Client: The site I'm interested in features an arginine on one of the target's strands, next to a helical surface. The target is an antibiotic biosynthesis monooxygenase from Burkholderiales: MQALVVEFRIYAPHIDAFAKAIVENARASREGEPGCRQFDVCRDPSDPSVFFLYELYDDEAAVQAHLQSPHFLQMNAATEDWVSAKTVWRRERIAP

My starting binder is a nanobody, numbered sequentially along its chain: QVQLVESGGGLAQAGGSLRLSCAASGRTIRLLDMAWFRQPPGKEREFVAAGSAGDGRTYYADSVKGRFTISRDNAKNTVYLQMNSLKPEDTAVYYCAAGEIYDGLRERDFNYWGQGTQVTVSS

Predicted starting complex, target first:
Amino acid sequence: MQALVVEFRIYAPHIDAFAKAIVENARASREGEPGCRQFDVCRDPSDPSVFFLYELYDDEAAVQAHLQSPHFLQMNAATEDWVSAKTVWRRERIAP
Amino acid sequence: QVQLVESGGGLAQAGGSLRLSCAASGRTIRLLDMAWFRQPPGKEREFVAAGSAGDGRTYYADSVKGRFTISRDNAKNTVYLQMNSLKPEDTAVYYCAAGEIYDGLRERDFNYWGQGTQVTVSS
């Protein structure tokens, strides 16, 4: 399985709107993508501007399907000006 | 979706310079890793240079280090490849690429690709 490990830093005025948008993207991914197995949205408890995502997909084709999905593209279009920094790492999940 | 269009290719003499441009539309490149790949005649496409969206770091193939510079202008939504001290072995189709995933330099780590621009370096 392929994991995406994502961190966002959000400009202060947009934190609440971003949280709503990323939670909806997570729901749409879990419910609408056959290859999306898990999509966790976490916040840094000491910094409300920082979000952490753990995303789990069946394989590379499932990752590409997510990145091309209407809900992902819509989320990016709505939020890209709110994001001050982003990182995305790909990992192979070898366990549980 | 992201559309990428390369320009600035053409004919150069050995020792000369060219500057390639890659204009992006559909999304901002600010949050995308941007890269240049090239396909020499009769060879597989190979990595040339990349710029990370996250920390602004740049990466170069050993064959182009010190001669090529990748840069971006987020206001113009454009990425550049400045190619100096050109050699005949730099002859290739050059491709602009953009990636959602920041920790890869392999062809498969890039999600969006341009159509390519031909660079020919004569001796």

Consultant: That arginine is the target's R90, which pairs with binder D109. The nanobody's CDR3 spans the strand and the neighbouring helices, while CDR1 sits around target E80. Every structure and binding effect here is computed, not measured.

Client: With that design as the baseline, can you tell me whether E100→Y damages the interface?

Consultant: Yes, predicted binding suffers badly. Binder E100, in CDR3, rests against target L67 and F72. Those might seem good neighbours for a ring, but the variant has no reliable pose, so the cause is unclear.

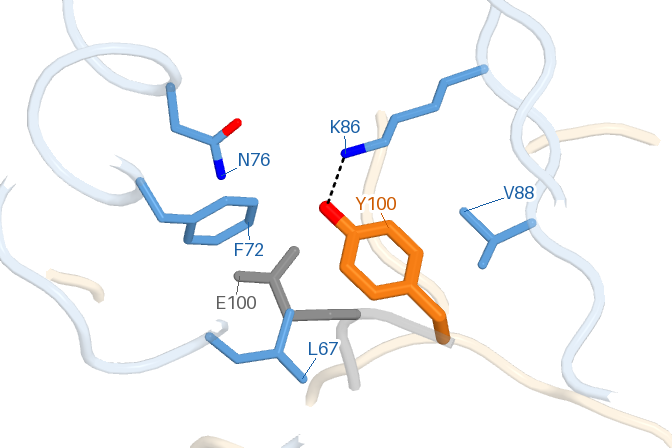
E100→Y near target L67 and F72, with the old side chain gray, the new one orange and target residues blue. Throughout, dashed lines are the polar contacts of just the one model drawn; the text counts only contacts that most of the models share.

Client: Should R30→S/N111→A be avoided?

Consultant: Yes, predicted binding drops steeply. Binder R30, in CDR1, hydrogen-bonds to the backbone of target E80 and V83, and N111, in CDR3, to target Q64. Serine has less reach and alanine no polar group. No dependable pose emerges, and either change could be responsible.

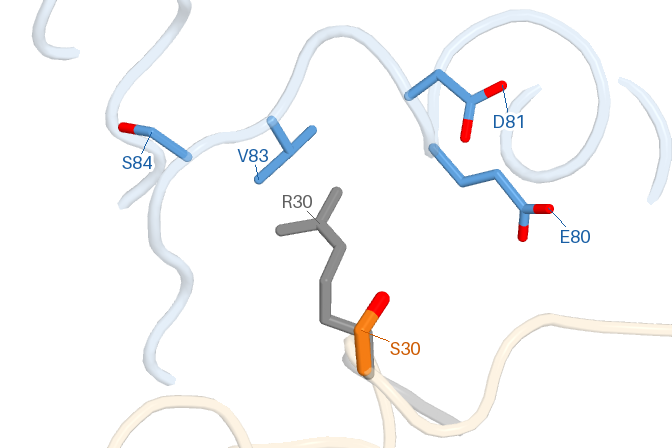
R30→S beside target E80 and V83, overlaid on the earlier pose.

Client: What verdict would you give R27→P?

Consultant: Unfavourable; computed binding goes far down. Binder R27 leans on target N76, and with proline the placement becomes uncertain. Losing the long side chain or constraining CDR1 could each explain that.

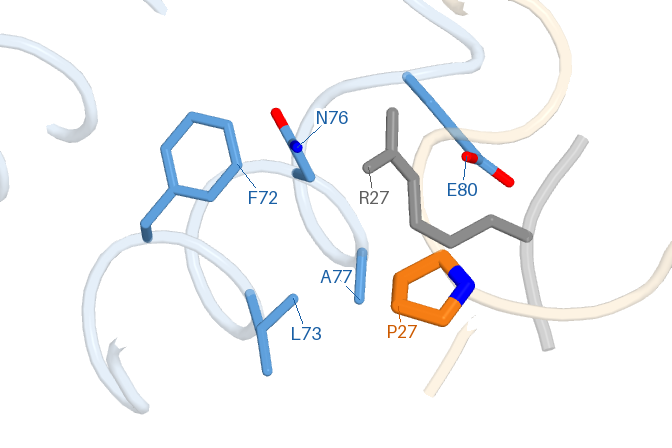
R27→P near target N76 and E80, superimposed on the earlier pose.

Client: Does R27→N/T28→F weaken the interaction?

Consultant: Yes, the modelled interaction weakens greatly, with no trustworthy pose. The pair shortens the side chain touching target N76 and puts a bulky ring where binder T28 meets target E80. Both may matter.

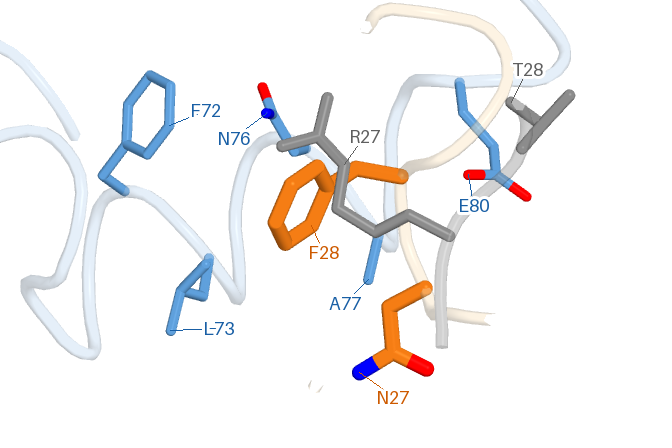
R27→N/T28→F with target N76 and E80.

Client: Does D103→N impair binding?

Consultant: Yes, binding is predicted to be impaired. Binder D103, in CDR3, touches target W89, hydrogen-bonds to the R90 backbone and forms a salt bridge with R91. Asparagine has a similar shape yet yields no settled pose, suggesting that the charge matters.

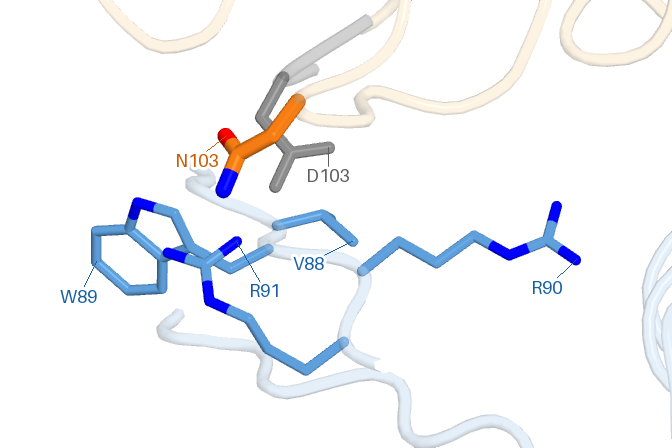
D103→N beside target W89, R90 and R91.

Client: Does T28→L/D109→R improve binding, or is it a liability?

Consultant: It's a serious predicted liability. Leucine adds a greasy side chain beside target E80, and arginine replaces the acid paired with target R90. Repulsion is plausible, but without a credible pose or separate trials it remains a guess.

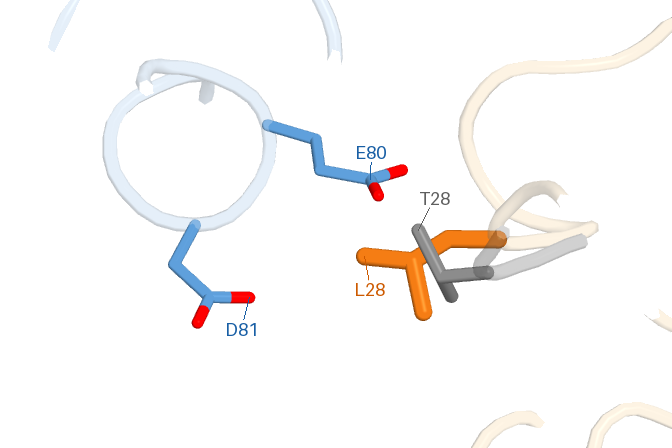
T28→L next to target E80 and D81.

Client: Would you say E100→Q/Y102→R damages the interface?

Consultant: Yes, binding likely suffers heavily, and the model cannot place the binder with confidence. Binder Y102, in CDR3, lies along target K86 and T87 and makes a backbone hydrogen bond with V88. Removing an acid and adding a base near that lysine may be unfavourable.

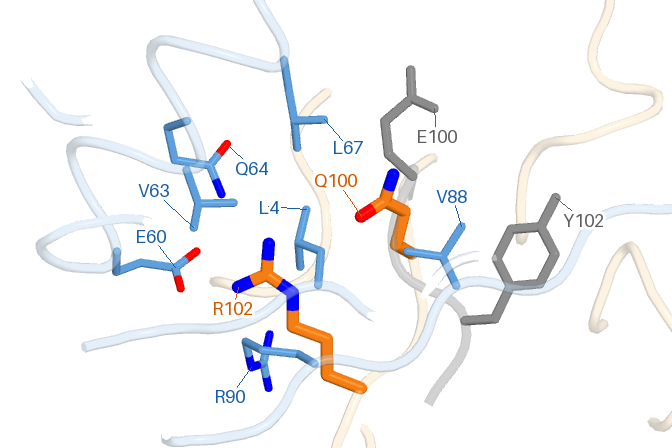
E100→Q/Y102→R with target L67, V88 and R90, laid onto the earlier pose.

Client: Is R30→T/R108→N something to avoid?

Consultant: Yes, expected binding falls sharply, again without a reliable pose. Binder R108, in CDR3, sits close to target R90, so asparagine should remove a repulsion. Threonine, however, probably cannot reach the backbone groups that binder R30 holds. The two effects can't be separated.

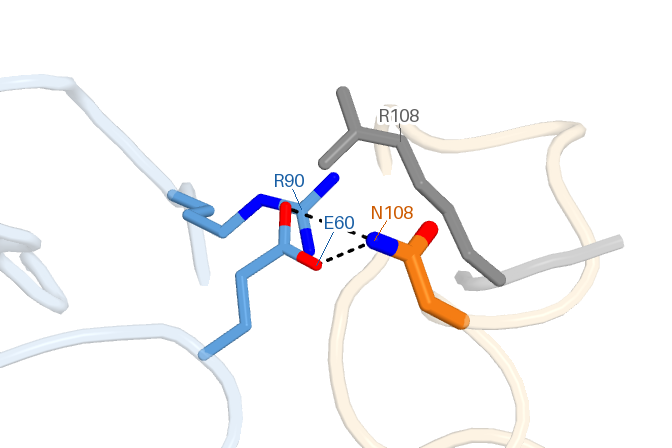
R108→N near target E60 and R90.

Client: What's your verdict on S52→H/D109→W?

Consultant: Favourable; predicted binding goes up, and this becomes the baseline. Binder 109 gives up its salt bridge, but the tryptophan spreads across target E60, V63, Q64, L67 and R90. Binder R108 also stops crowding R90 and gains a backbone hydrogen bond to Q64, while I101 and D103 lose contacts with R90. Position 52, in CDR2, has no lasting target contact before or after. Burial of the large ring is the likelier cause, though it isn't isolated.

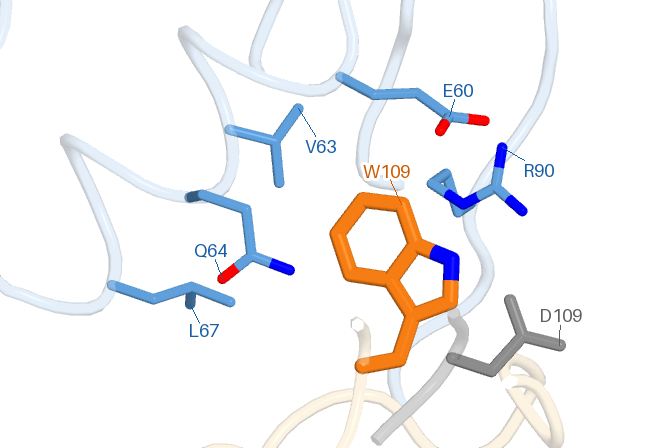
D109→W among target E60, V63, Q64, L67 and R90.

Client: Does I101→G/Y102→I weaken the interaction?

Consultant: Yes, it weakens the modelled interaction. Binder I101 nestles against target L4 and L67, and glycine trades that hydrophobic contact for a backbone hydrogen bond to R90. Isoleucine at 102 keeps none of tyrosine's hold on target K86, T87 and V88. Binder E100 and W109 also lose contacts, so CDR3 seems less well seated.

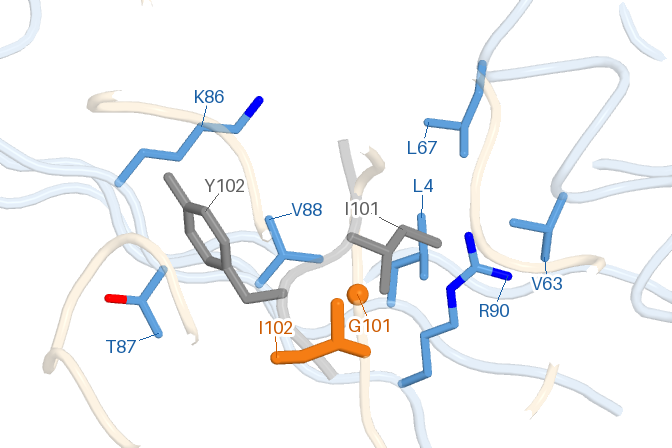
I101→G/Y102→I with target L4, L67, K86, T87 and V88.

Client: Does R108→Y impair binding?

Consultant: No, it improves predicted binding and joins the baseline. Binder R108 has a salt bridge with target E60. Tyrosine gives that up, but lies against both E60 and Q64 and retains the backbone hydrogen bond to Q64. A flat, neutral ring apparently suits this helix face better than a flexible charge.

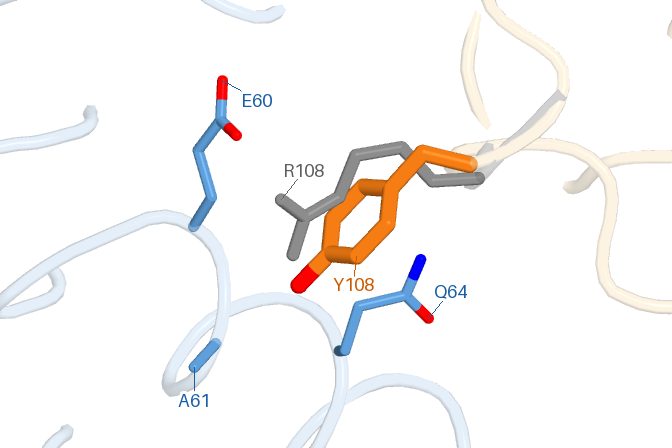
R108→Y against target E60, A61 and Q64.

Client: Is D103→W an improvement or a liability?

Consultant: A major liability, by prediction. In this baseline binder D103 only grazes target R90, yet tryptophan leaves no convincing pose. That faint contact doesn't explain the loss, though the asparagine trial also points to a preference for the acid.

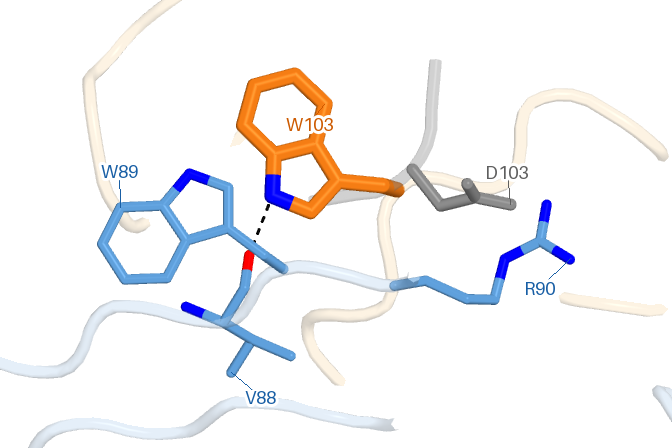
D103→W near target V88, W89 and R90.

Client: Can you tell me whether E100→V damages the interface?

Consultant: Yes, binding likely suffers greatly, and the binder's placement is uncertain. Binder E100 still touches target L67 and F72, but neither tyrosine nor valine can stand in for it. Hydrophobic contact alone seems insufficient here.

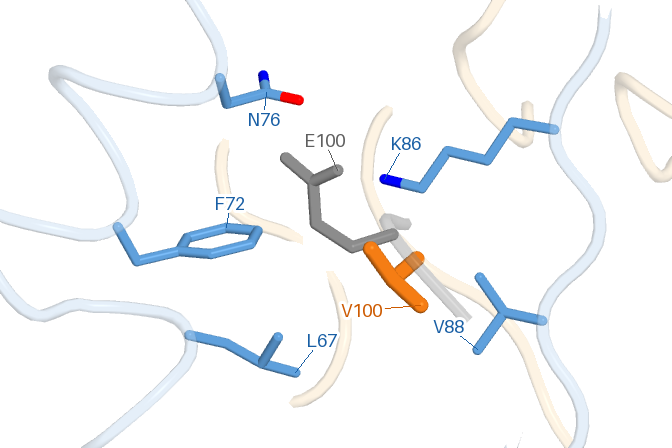
E100→V near target L67, F72 and K86.

Client: Should D33→N/Y102→S be avoided?

Consultant: No, it gives predicted binding a large boost and becomes the baseline. Serine at 102 sheds tyrosine's contacts with target K86, T87 and W89, keeps the backbone pairing with V88 and adds a hydrogen bond to that residue's backbone. Binder E100 now reaches target N76 and forms a salt bridge with K86, while binder L31 touches A85. The smaller side chain may let the loops settle closer. Position 33, in CDR1, stays out of steady contact, but could contribute indirectly.

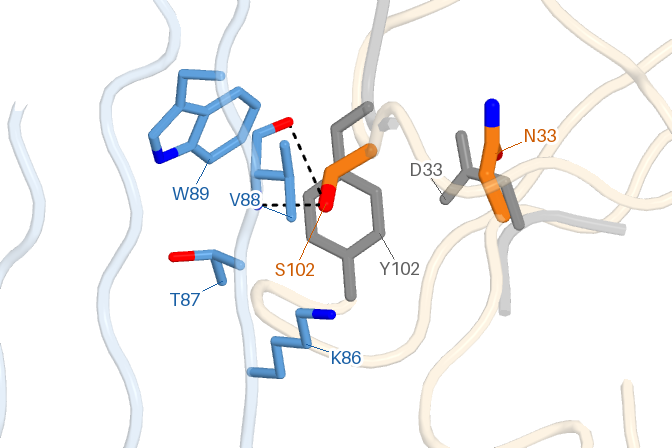
D33→N/Y102→S, with target K86, T87, V88 and W89.

Client: How would you judge R106→G/N111→S?

Consultant: Unfavourable; computed binding goes down. Binder R106, in CDR3, forms a salt bridge with target E60, although it also lies near R90. Glycine loses both interactions, and serine at 111 merely brushes Q64 where asparagine hydrogen-bonds to it. Both replacements may simply be too short.

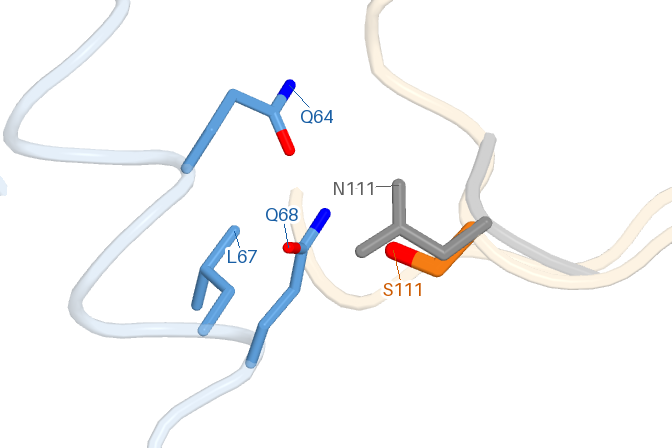
N111→S near target Q64, L67 and Q68.

Client: Does E100→R weaken the interaction?

Consultant: Yes, the predicted interaction is much weaker, with no dependable pose. Binder E100 bonds to target N76 and K86, so arginine would put a positive charge opposite a lysine. That fits a preference for an acid here.

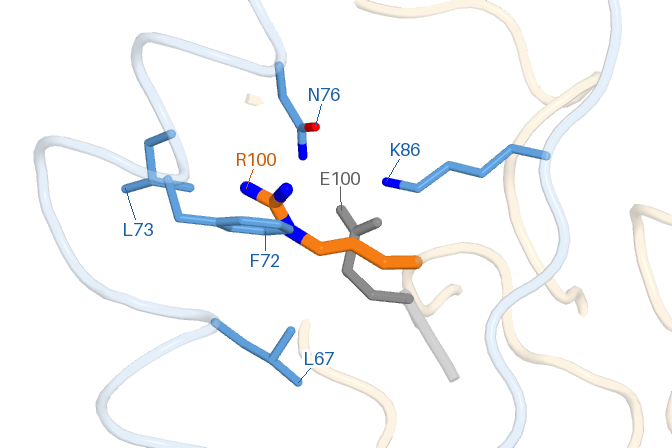
E100→R near target F72, N76 and K86, overlaid on the earlier pose.

Client: Does S102→N/R106→L impair binding?

Consultant: Yes, modelled binding is severely impaired. Asparagine keeps the hydrogen bonds to target V88 and adds contact with T87 and W89, but leucine loses the salt bridge to E60. The binder's L31, E100 and I101 also let go of target A85, N76 and L4, respectively. Extra bulk at 102, the missing arginine or both could be the cause.

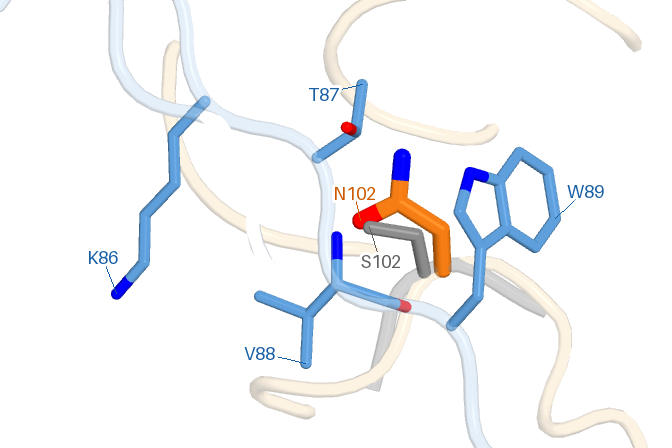
S102→N along target K86, T87, V88 and W89.

Client: Does R30→P help binding, or is it a liability?

Consultant: It's a large predicted liability, leaving the pose in doubt. In this baseline binder R30 hydrogen-bonds to the backbone of target V83 and S84. Proline has no donor to offer and may also distort CDR1.

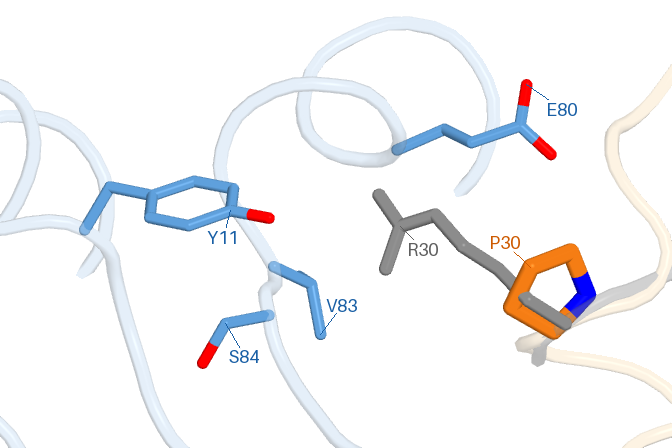
R30→P near target V83 and S84, superimposed on the earlier pose.

Client: Would R30→Y/E100→D damage the interface?

Consultant: No, binding likely holds at about the same level, and the baseline stays. Tyrosine keeps the hydrogen bond to the target S84 backbone, so a long donor may suffice at 30. Aspartate retains the charge and touches target F72, but loses L67, N76 and K86. The contacts don't explain why that costs so little, and the two changes may offset each other.

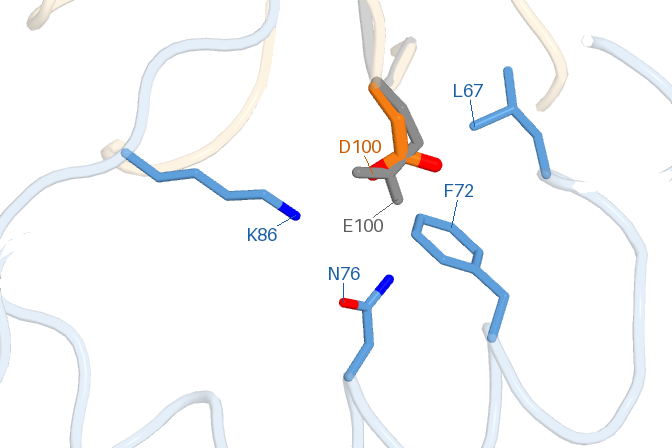
E100→D with target L67, F72, N76 and K86.

Client: Which design comes out best overall?

Consultant: The one carrying D33→N/S52→H/Y102→S/R108→Y/D109→W, with a confidently modelled interface and far better predicted binding than the start: QVQLVESGGGLAQAGGSLRLSCAASGRTIRLLNMAWFRQPPGKEREFVAAGHAGDGRTYYADSVKGRFTISRDNAKNTVYLQMNSLKPEDTAVYYCAAGEISDGLREYWFNYWGQGTQVTVSS

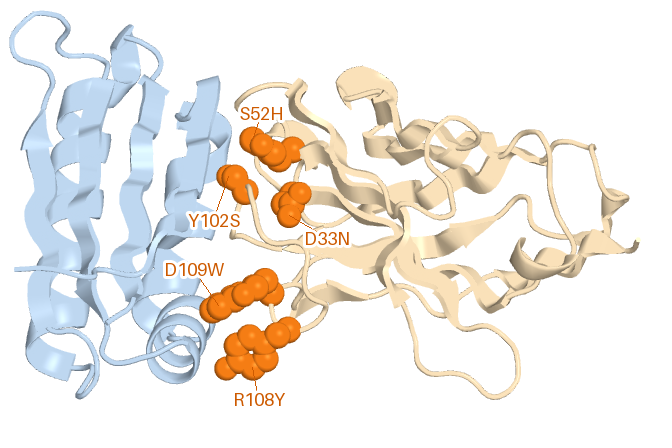
The whole final complex, with the target pale blue, the binder pale orange and side chains that differ from the start as orange spheres.

Client: So what does this target want from a binder?

Consultant: The predictions favour aromatic rings at binder 108 and 109, covering the target helix around E60 and Q64, even at the cost of salt bridges. Along the strand they favour a hydrophobic I101 against target L4 and L67, a small S102 bonded to V88, and an acidic D103 by R90 and R91. Binder 100 appears to need an acid, close to target F72 and K86.

They also favour keeping binder R27 and T28 by target E80, a long hydrogen-bond donor at 30, R106 by target E60 and N111 by Q64. Much of that evidence, including the case for 101, 102 and 109, comes from paired changes. What they disfavour most clearly is proline at 27 or 30 and giving up the negative charge at 100 or 103.